Q: The target is bacterial translation initiation factor IF-1: MQKRDEIEIEGKVIDVLPNTLFRVEIEKSLDVPELVGRVILCHISGKMRMHYIRLLEGDRVRAEMSPKYDLDKGRITFRLK

The starting nanobody, numbered sequentially along its chain, is: QLQLVESGGGLVQPGGSLRLSCEASGFTFSNVVRAWYRQAPGKQRELVAFIFSSGYTYYADSVKGRFTISRDNAKNTVYLQMNSLRPEDTAIYYCAKLELIRKGNHLTYWGKGTPVTVSS

This is the structural model for those sequences.
Amino acid sequence: MQKRDEIEIEGKVIDVLPNTLFRVEIEKSLDVPELVGRVILCHISGKMRMHYIRLLEGDRVRAEMSPKYDLDKGRITFRLK
Amino acid sequence: QLQLVESGGGLVQPGGSLRLSCEASGFTFSNVVRAWYRQAPGKQRELVAFIFSSGYTYYADSVKGRFTISRDNAKNTVYLQMNSLRPEDTAIYYCAKLELIRKGNHLTYWGKGTPVTVSS
């Protein structure tokens, strides 16, 4: 079974920053539970940008982390609810 | 005091195998990632593989299917099994420990490196 290149997490937007950046507190990380509780700096995916998705503090999101970029950053791929 | 000691590097022909070991001492945190990086002459150090304490692993595309990272928690040791070695795998291989910090930062501790040469 081939493992994914990306680590998928779910979290809560705790801070909305300039230049479409967001701080996300990780709430769920099924494959890597030691990430829960960390705050990572995220940008939104190109797909979300194309669909004009707006995120606010308190919103819950799905994001991907890549060792390619580093373990302190992520890319938000989906607004949950 | 944290120390990371690599071993198992050497000279090998293309198609050969090597197993690298990295023994760690002085661990003080539970949120750690063990990793192998490599640096070829004239290139930047690049990630080869991660292993998380949960057992989750990640591999660079260039080594998938050929390299396997594993750990032996009783010996505080991580391994890198390198199969089907190619000349482009020639590099100094570094063991690393990443301590994850809640605020989205991490600390990286490096071993001294073990050289691997793949040459016909």
């Amino acid at each position: 079974m081939q493992k994914r290149d990306e680590i998928e997490i779910e979290g809560k937007v705790i801070d909305v920053l300039p230049n479409t950046l967001f701080r996300v507190e990780i709430e769920k990380s099924l494959d890597v539970p030691e990430l829960v509780g960390r705050v990572i700096l995220c940008h939104i995916s190109g797909k979300m940008r194309m669909h004009y998705i707006r995120l606010l503090e308190g919103d819950r999101v799905r994001a991907e982390m890549s060792p390619k970029y580093d373990l302190d950053k992520g890319r938000i791929t989906f607004r949950l609810k | 005091q944290l120390q990371l000691v690599e071993s198992g590097g050497g000279l090998v022909q293309p198609g050969g195998s090597l197993r690298l070991s990295c023994e760690a001492s002085g661990f003080t945190f539970s949120n750690v990632v063990r990793a192998w990086y490599r640096q070829a002459p004239g290139k930047q150090r690049e990630l080869v593989a991660f292993i998380f304490s949960s057992g989750y692993t990640y591999y660079a595309d260039s080594v998938k299917g050929r390299f396997t990272i594993s750990r032996d928690n009783a010996k505080n040791t991580v391994y890198l099994q390198m199969n089907s070695l190619r000349p482009e795998d020639t590099a100094i291989y570094y063991c690393a420990k990443l301590e994850l910090i809640r605020k989205g930062n991490h600390l990286t501790y490096w071993g001294k490196g073990t050289p691997v040469t793949v040459s016909s």

A: All structures and outcomes here are computational predictions about the interface, not measurements.

Q: Does Y56F disrupt the binder's association with the target?

A: No, predicted association is essentially unaffected. In the binder's CDR2, Y56 rests against target I7, D31 and V32. Phenylalanine keeps those contacts and adds target Q2, suggesting that the ring does the packing without needing the hydroxyl. The starting design remains the running best.

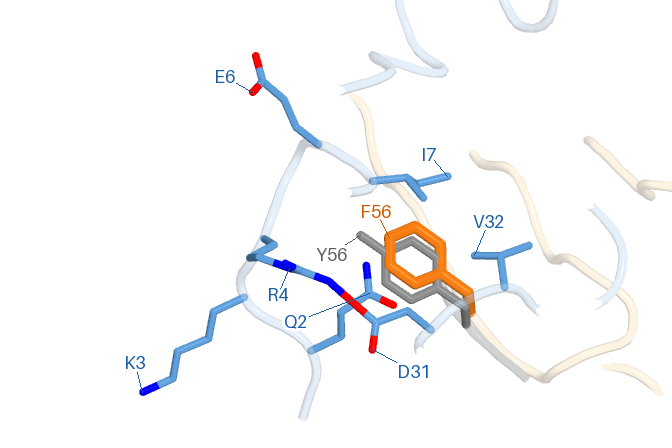
Y56F is shown near target Q2, I7, D31 and V32, with the old side chain gray, the new one orange and target residues blue. Dashes in these pictures mark polar contacts in a single prediction; only those that persist from model to model count as bonds in the text.

Q: Is V33T together with Y56M harmful or helpful to the complex?

A: Very harmful, by prediction. V33 in the binder's CDR1 only grazes target L71, while Y56 covers target I7, D31 and V32. The variant cannot be placed reliably, so its contacts are unknown. Losing the flat ring may matter, but the substitutions cannot be judged separately, and both are dropped.

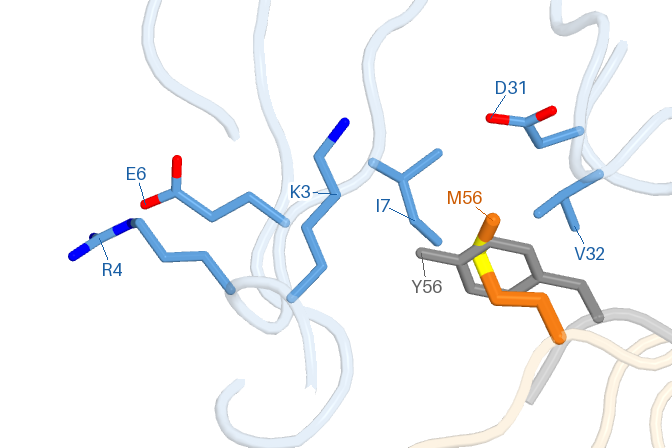
Y56M is shown near target I7, D31 and V32.

Q: In the computational model, do F50D and S54N tighten or loosen the complex?

A: They loosen the modelled complex greatly and are discarded. In CDR2, F50 lies against target P67, while S54 touches target P33 and hydrogen-bonds to target E34 and the D31 backbone. No dependable arrangement emerges afterwards. A charge replacing a nonpolar ring, or a larger residue crowding the serine's site, could be responsible.

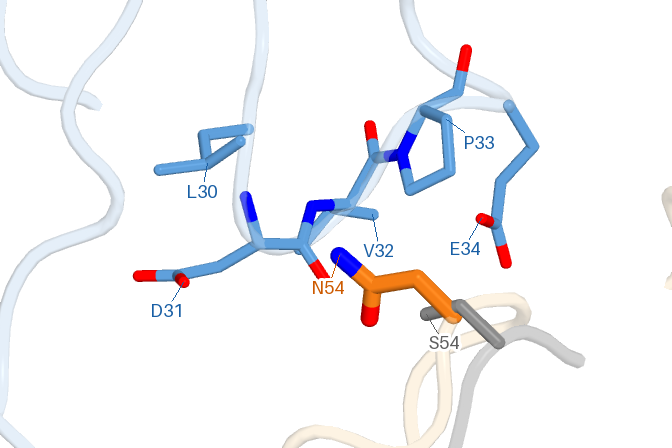
S54N is overlaid on the earlier design's pose, near target D31, P33 and E34.

Q: Would Y56F combined with Y58D hurt how this binder sticks to the target?

A: No, it is predicted to help, and the pair enters the running best. Binder F56 contacts target Q2, I7 and V32. Its CDR2 neighbour D58 gives up tyrosine's packing against target D5 and P67 and puts a negative charge near D5, which looks unfavorable. However, binder F50 gains contact with target K68, binder F52 reaches target P67, and framework D61 forms a salt bridge to target K68. Since Y56F alone is neutral, the gain seems to need Y58D, perhaps through this resettling.

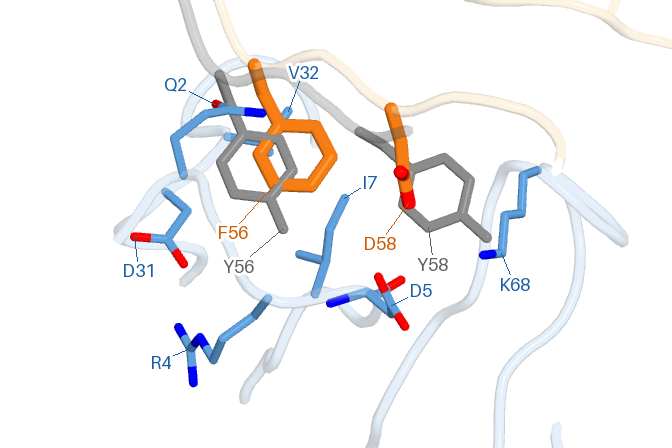
Y56F and Y58D are shown near target Q2, D5, I7, V32 and K68.

Q: Summarise the binding consequence of the F52T variant.

A: Sharply reduced predicted binding. F52 in CDR2 nestles among target V32, E34, L35, P67 and L71, a mostly hydrophobic patch. Threonine is probably too small and polar to fill that space, and the variant has no trustworthy placement. F52 stays.

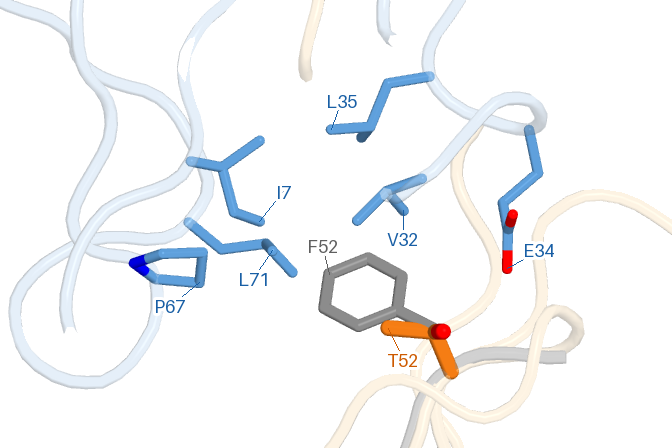
F52T is overlaid on the earlier design's pose, near target V32, L35, P67 and L71.

Q: Does T57R disrupt association with the target?

A: No, association is predicted to improve, and R57 is carried forward. This CDR2 position hydrogen-bonds through its backbone to target Q2 both before and after. What is new is a salt bridge from neighbouring binder D58 to target K68, so arginine may act indirectly, by influencing how this segment sits.

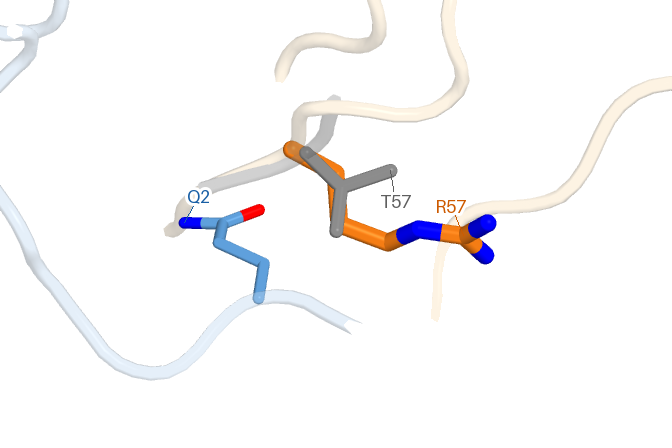
T57R is shown beside target Q2.

Q: Is L98V harmful or helpful to the complex?

A: Helpful in the model, so V98 joins the running best. Both leucine and valine at this CDR3 position touch target L71, while binder F52 loses its own contact with L71. The shorter hydrophobic side chain may fit more comfortably, but the contacts do not explain the gain.

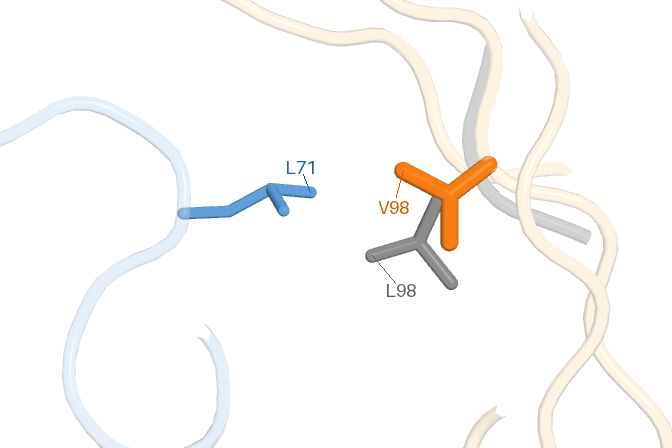
L98V is shown beside target L71.

Q: Does R102K tighten or loosen the modelled complex?

A: Neither; the modelled complex is about as stable, and R102 stays. This CDR3 arginine forms a salt bridge with target E25 and a hydrogen bond to the target G37 backbone. Lysine loses these but keeps the main-chain pairing with target V39, suggesting that the backbone matters more here than the side chain.

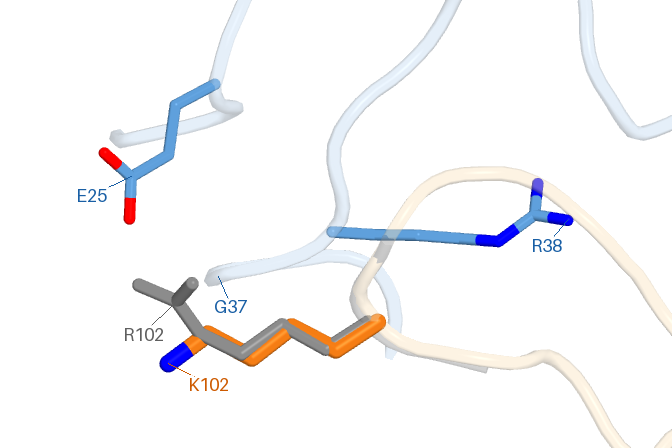
R102K is shown near target E25, G37 and R38.

Q: Would L100I hurt how the binder sticks?

A: Yes, it's predicted to hurt badly. L100 in CDR3 leans on target R38 and L71, and with isoleucine the binder's position becomes uncertain. Isoleucine is the same size but branches closer to the backbone, which may suit this version of the loop poorly. L100 is retained.

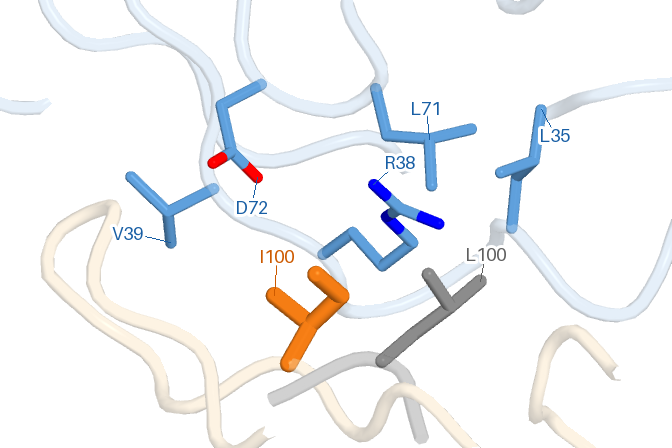
L100I is shown near target L35, R38 and L71.

Q: Summarise the binding consequence of combining R57T, L100I and N105G.

A: Reduced predicted binding, so the running best stands. Binder T57 keeps the backbone hydrogen bond to target Q2, and G105 in CDR3 keeps the one to target R38. Binder I100 touches target R38 but loses L71, which binder F52 picks up. Backbone hydrogen bonds from binder Y59 to target K68 and binder G104 to target V39 disappear. The setback is milder than with L100I alone, so one or both companions may cushion it.

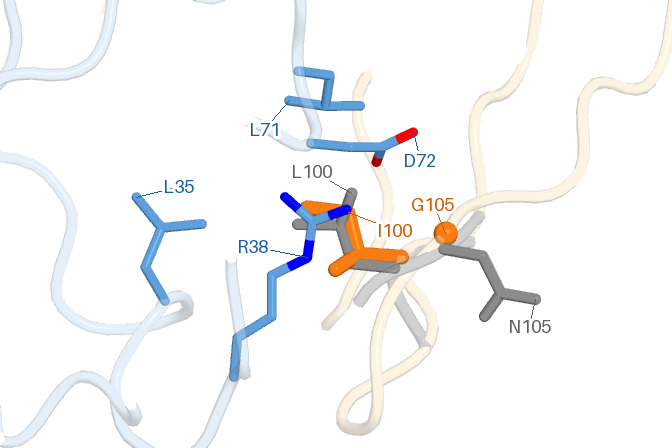
L100I and N105G are shown near target L35, R38, L71 and D72.

Q: Do S53T and L100R disrupt association?

A: Yes, predicted association is severely disrupted, and neither is kept. S53 in CDR2 holds target E34 through backbone and side-chain hydrogen bonds, while binder L100 meets target R38 and L71. The variant yields no reliable geometry. Threonine's extra methyl might crowd E34, or arginine might repel R38, but neither effect is isolated.

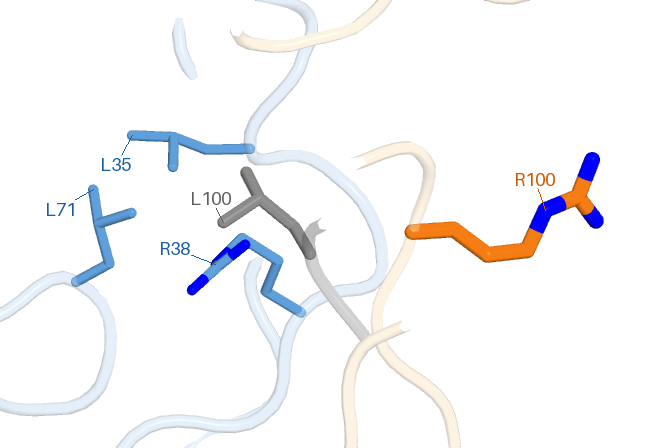
L100R is shown near target L35, R38 and L71.

Q: Is the reversal F56Y harmful or helpful?

A: Harmful, according to the prediction, so F56 stays. Tyrosine still meets target I7 and V32 but loses Q2. Binder F52 also loses target I7, although binder S54 gains target P33. The hydroxyl makes little difference in the starting design, so its cost apparently depends on the surrounding substitutions.

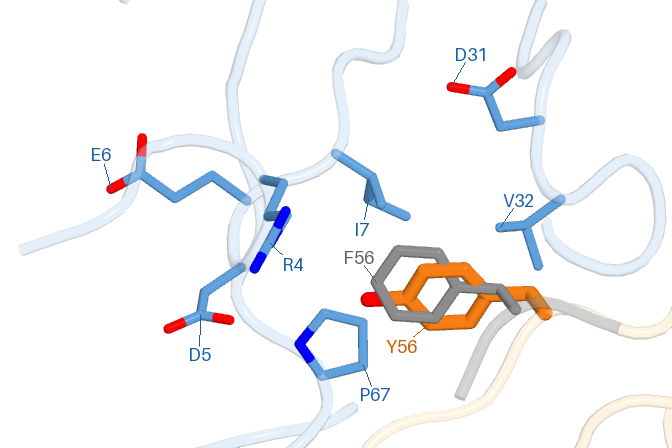
F56Y is shown near target I7, D31 and V32.

Q: In the model, does I101D tighten or loosen the complex?

A: It loosens the predicted complex greatly and is dropped. I101 in CDR3 only brushes target R38, yet aspartate leaves the binder without a credible placement. So light a contact does not explain the loss; isoleucine may instead support the loop's own shape.

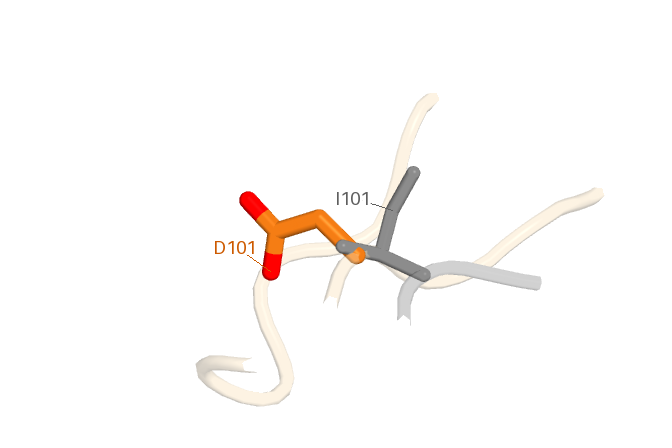
I101D is overlaid on the earlier design's pose, with no target residue close enough to be drawn.

Q: Would G104N hurt how the binder sticks?

A: Yes, it's expected to hurt a great deal, and G104 stays. Asparagine preserves this CDR3 position's main-chain pairing with target V39 and even adds contact with target D72. However, binder F52 loses target I7, and binder H106 loses target L71. Glycine may permit a loop shape that a side chain disturbs.

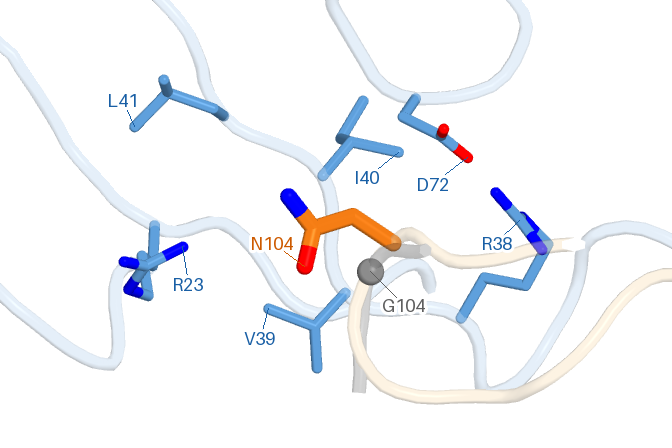
G104N is shown near target R38, V39 and D72.

Q: Summarise the binding consequence of the R57S variant.

A: Reduced binding in the model, so serine is not adopted. Arginine's backbone hydrogen bond to target Q2 gives way to no consistent contact. Binder F52 and H106 again lose target I7 and L71, respectively. Serine has the same backbone groups, so the effect probably comes through positioning.

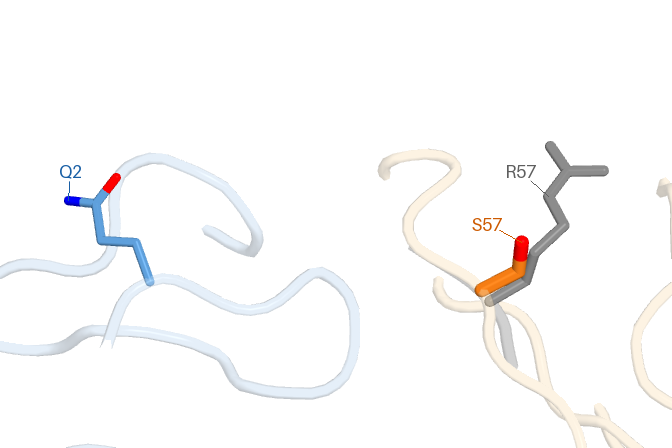
R57S is shown beside target Q2.

Q: Does D58K disrupt association?

A: Yes, computed association is strongly disrupted. Binder D58 sits near the like-charged target D5 but forms a salt bridge with target K68. Lysine trades that bridge for contact with D5 and a hydrogen bond to the target R4 backbone. Binder D61 now lies near target D5, and binder F52 and H106 lose target I7 and L71. Facing K68 seems more valuable than relieving the repulsion, and D58 stays.

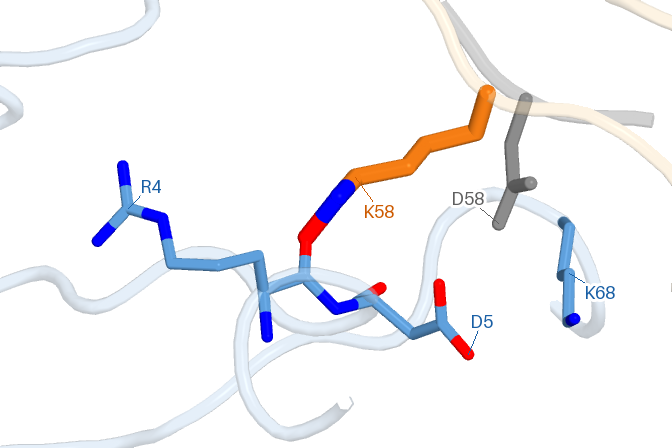
D58K is shown near target R4, D5 and K68.

Q: Are F50I, R57T and N105G together harmful or helpful?

A: Helpful, by prediction, and all three enter the running best. Binder position 50 moves from target P67 and K68 to L71, while binder D58 settles against P67 and K68 and hydrogen-bonds to the K68 backbone. Binder T57 loses the bond to target Q2, and G105 keeps the backbone bond to target R38. Also lost are binder F52's packing and S54's side-chain bond with target E34, and binder Y59's backbone bond to target K68. The smaller I50 may make room for D58, but no single substitution can be credited.

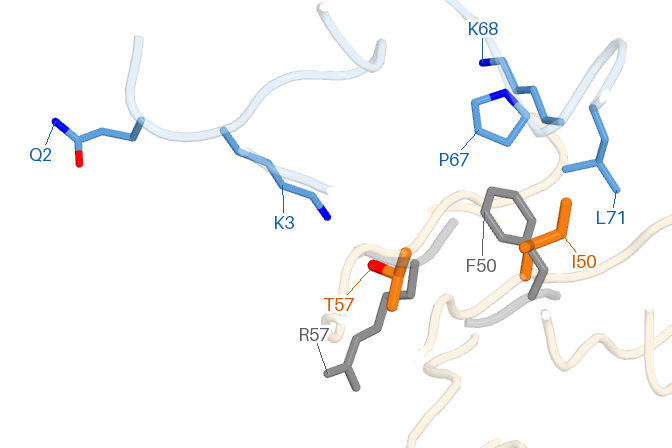
F50I and R57T are shown near target Q2, P67, K68 and L71.

Q: Do L100Y and G105K tighten or loosen the modelled complex?

A: They loosen it greatly in the model, and both are discarded. Beforehand, binder L100 rests on target R38 and the binder G105 backbone hydrogen-bonds to it; afterwards the arrangement is too uncertain to read. Tyrosine's bulk or lysine's positive charge near R38 could each be at fault.

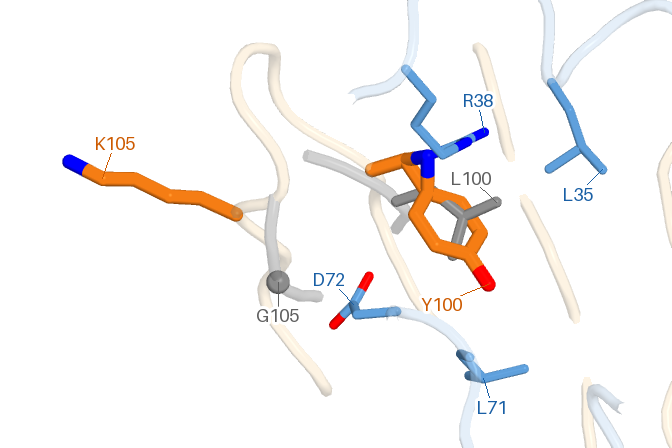
L100Y and G105K are shown near target L35, R38, L71 and D72.

Q: Would K103V hurt how the binder sticks?

A: No, the prediction shows no real effect. K103 in CDR3 hardly reaches target V39, whereas valine sits against it. Binder I101 gains a backbone hydrogen bond to target R38, and binder R102 a salt bridge with target E25. The added contacts bring no clear advantage, so the running best keeps K103.

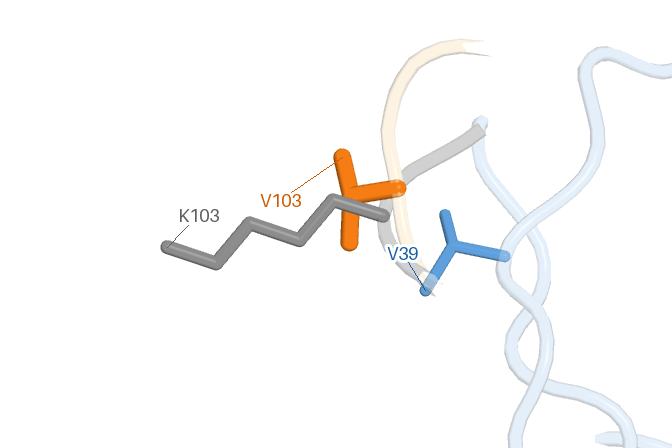
K103V is shown beside target V39.

Q: Which design is best overall?

A: The one carrying F50I, Y56F, Y58D, L98V and N105G, with position 57 back at threonine. It is predicted to bind far better than the start, and its interface is modelled with confidence.

Its sequence is: QLQLVESGGGLVQPGGSLRLSCEASGFTFSNVVRAWYRQAPGKQRELVAIIFSSGFTDYADSVKGRFTISRDNAKNTVYLQMNSLRPEDTAIYYCAKVELIRKGGHLTYWGKGTPVTVSS

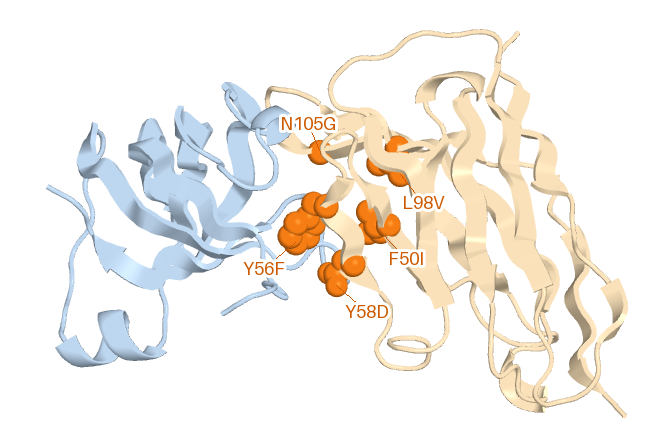
The whole final complex is shown with the target pale blue, the binder pale orange and side chains that differ from the start as orange spheres.

Q: What does this target want from a binder?

A: The predictions favor a CDR2 that covers the hydrophobic surface formed by target I7, V32, P67 and L71, using aromatic F52 and F56 alongside nonpolar I50. Next to them, small polar S53 and S54 hydrogen-bond to target E34 and D31. Acidic binder D58 and D61 suit target K68, while framework K64 pairs with target D5.

In CDR3, they favor valine at 98, leucine at 100 against target R38, isoleucine at 101 and glycine at 104. The backbones of binder 102 and 105 hold target V39 and R38, and binder H106 engages target D72. Lysine at 102 and valine at 103 are tolerated, while the preference at 57 appears to depend on context.

The predictions argue against shrinking binder F52 to threonine, reversing the charge at 58, replacing leucine at 100, or putting aspartate at 101 or asparagine at 104. They favor preserving the fit of both loops over gaining an extra local contact.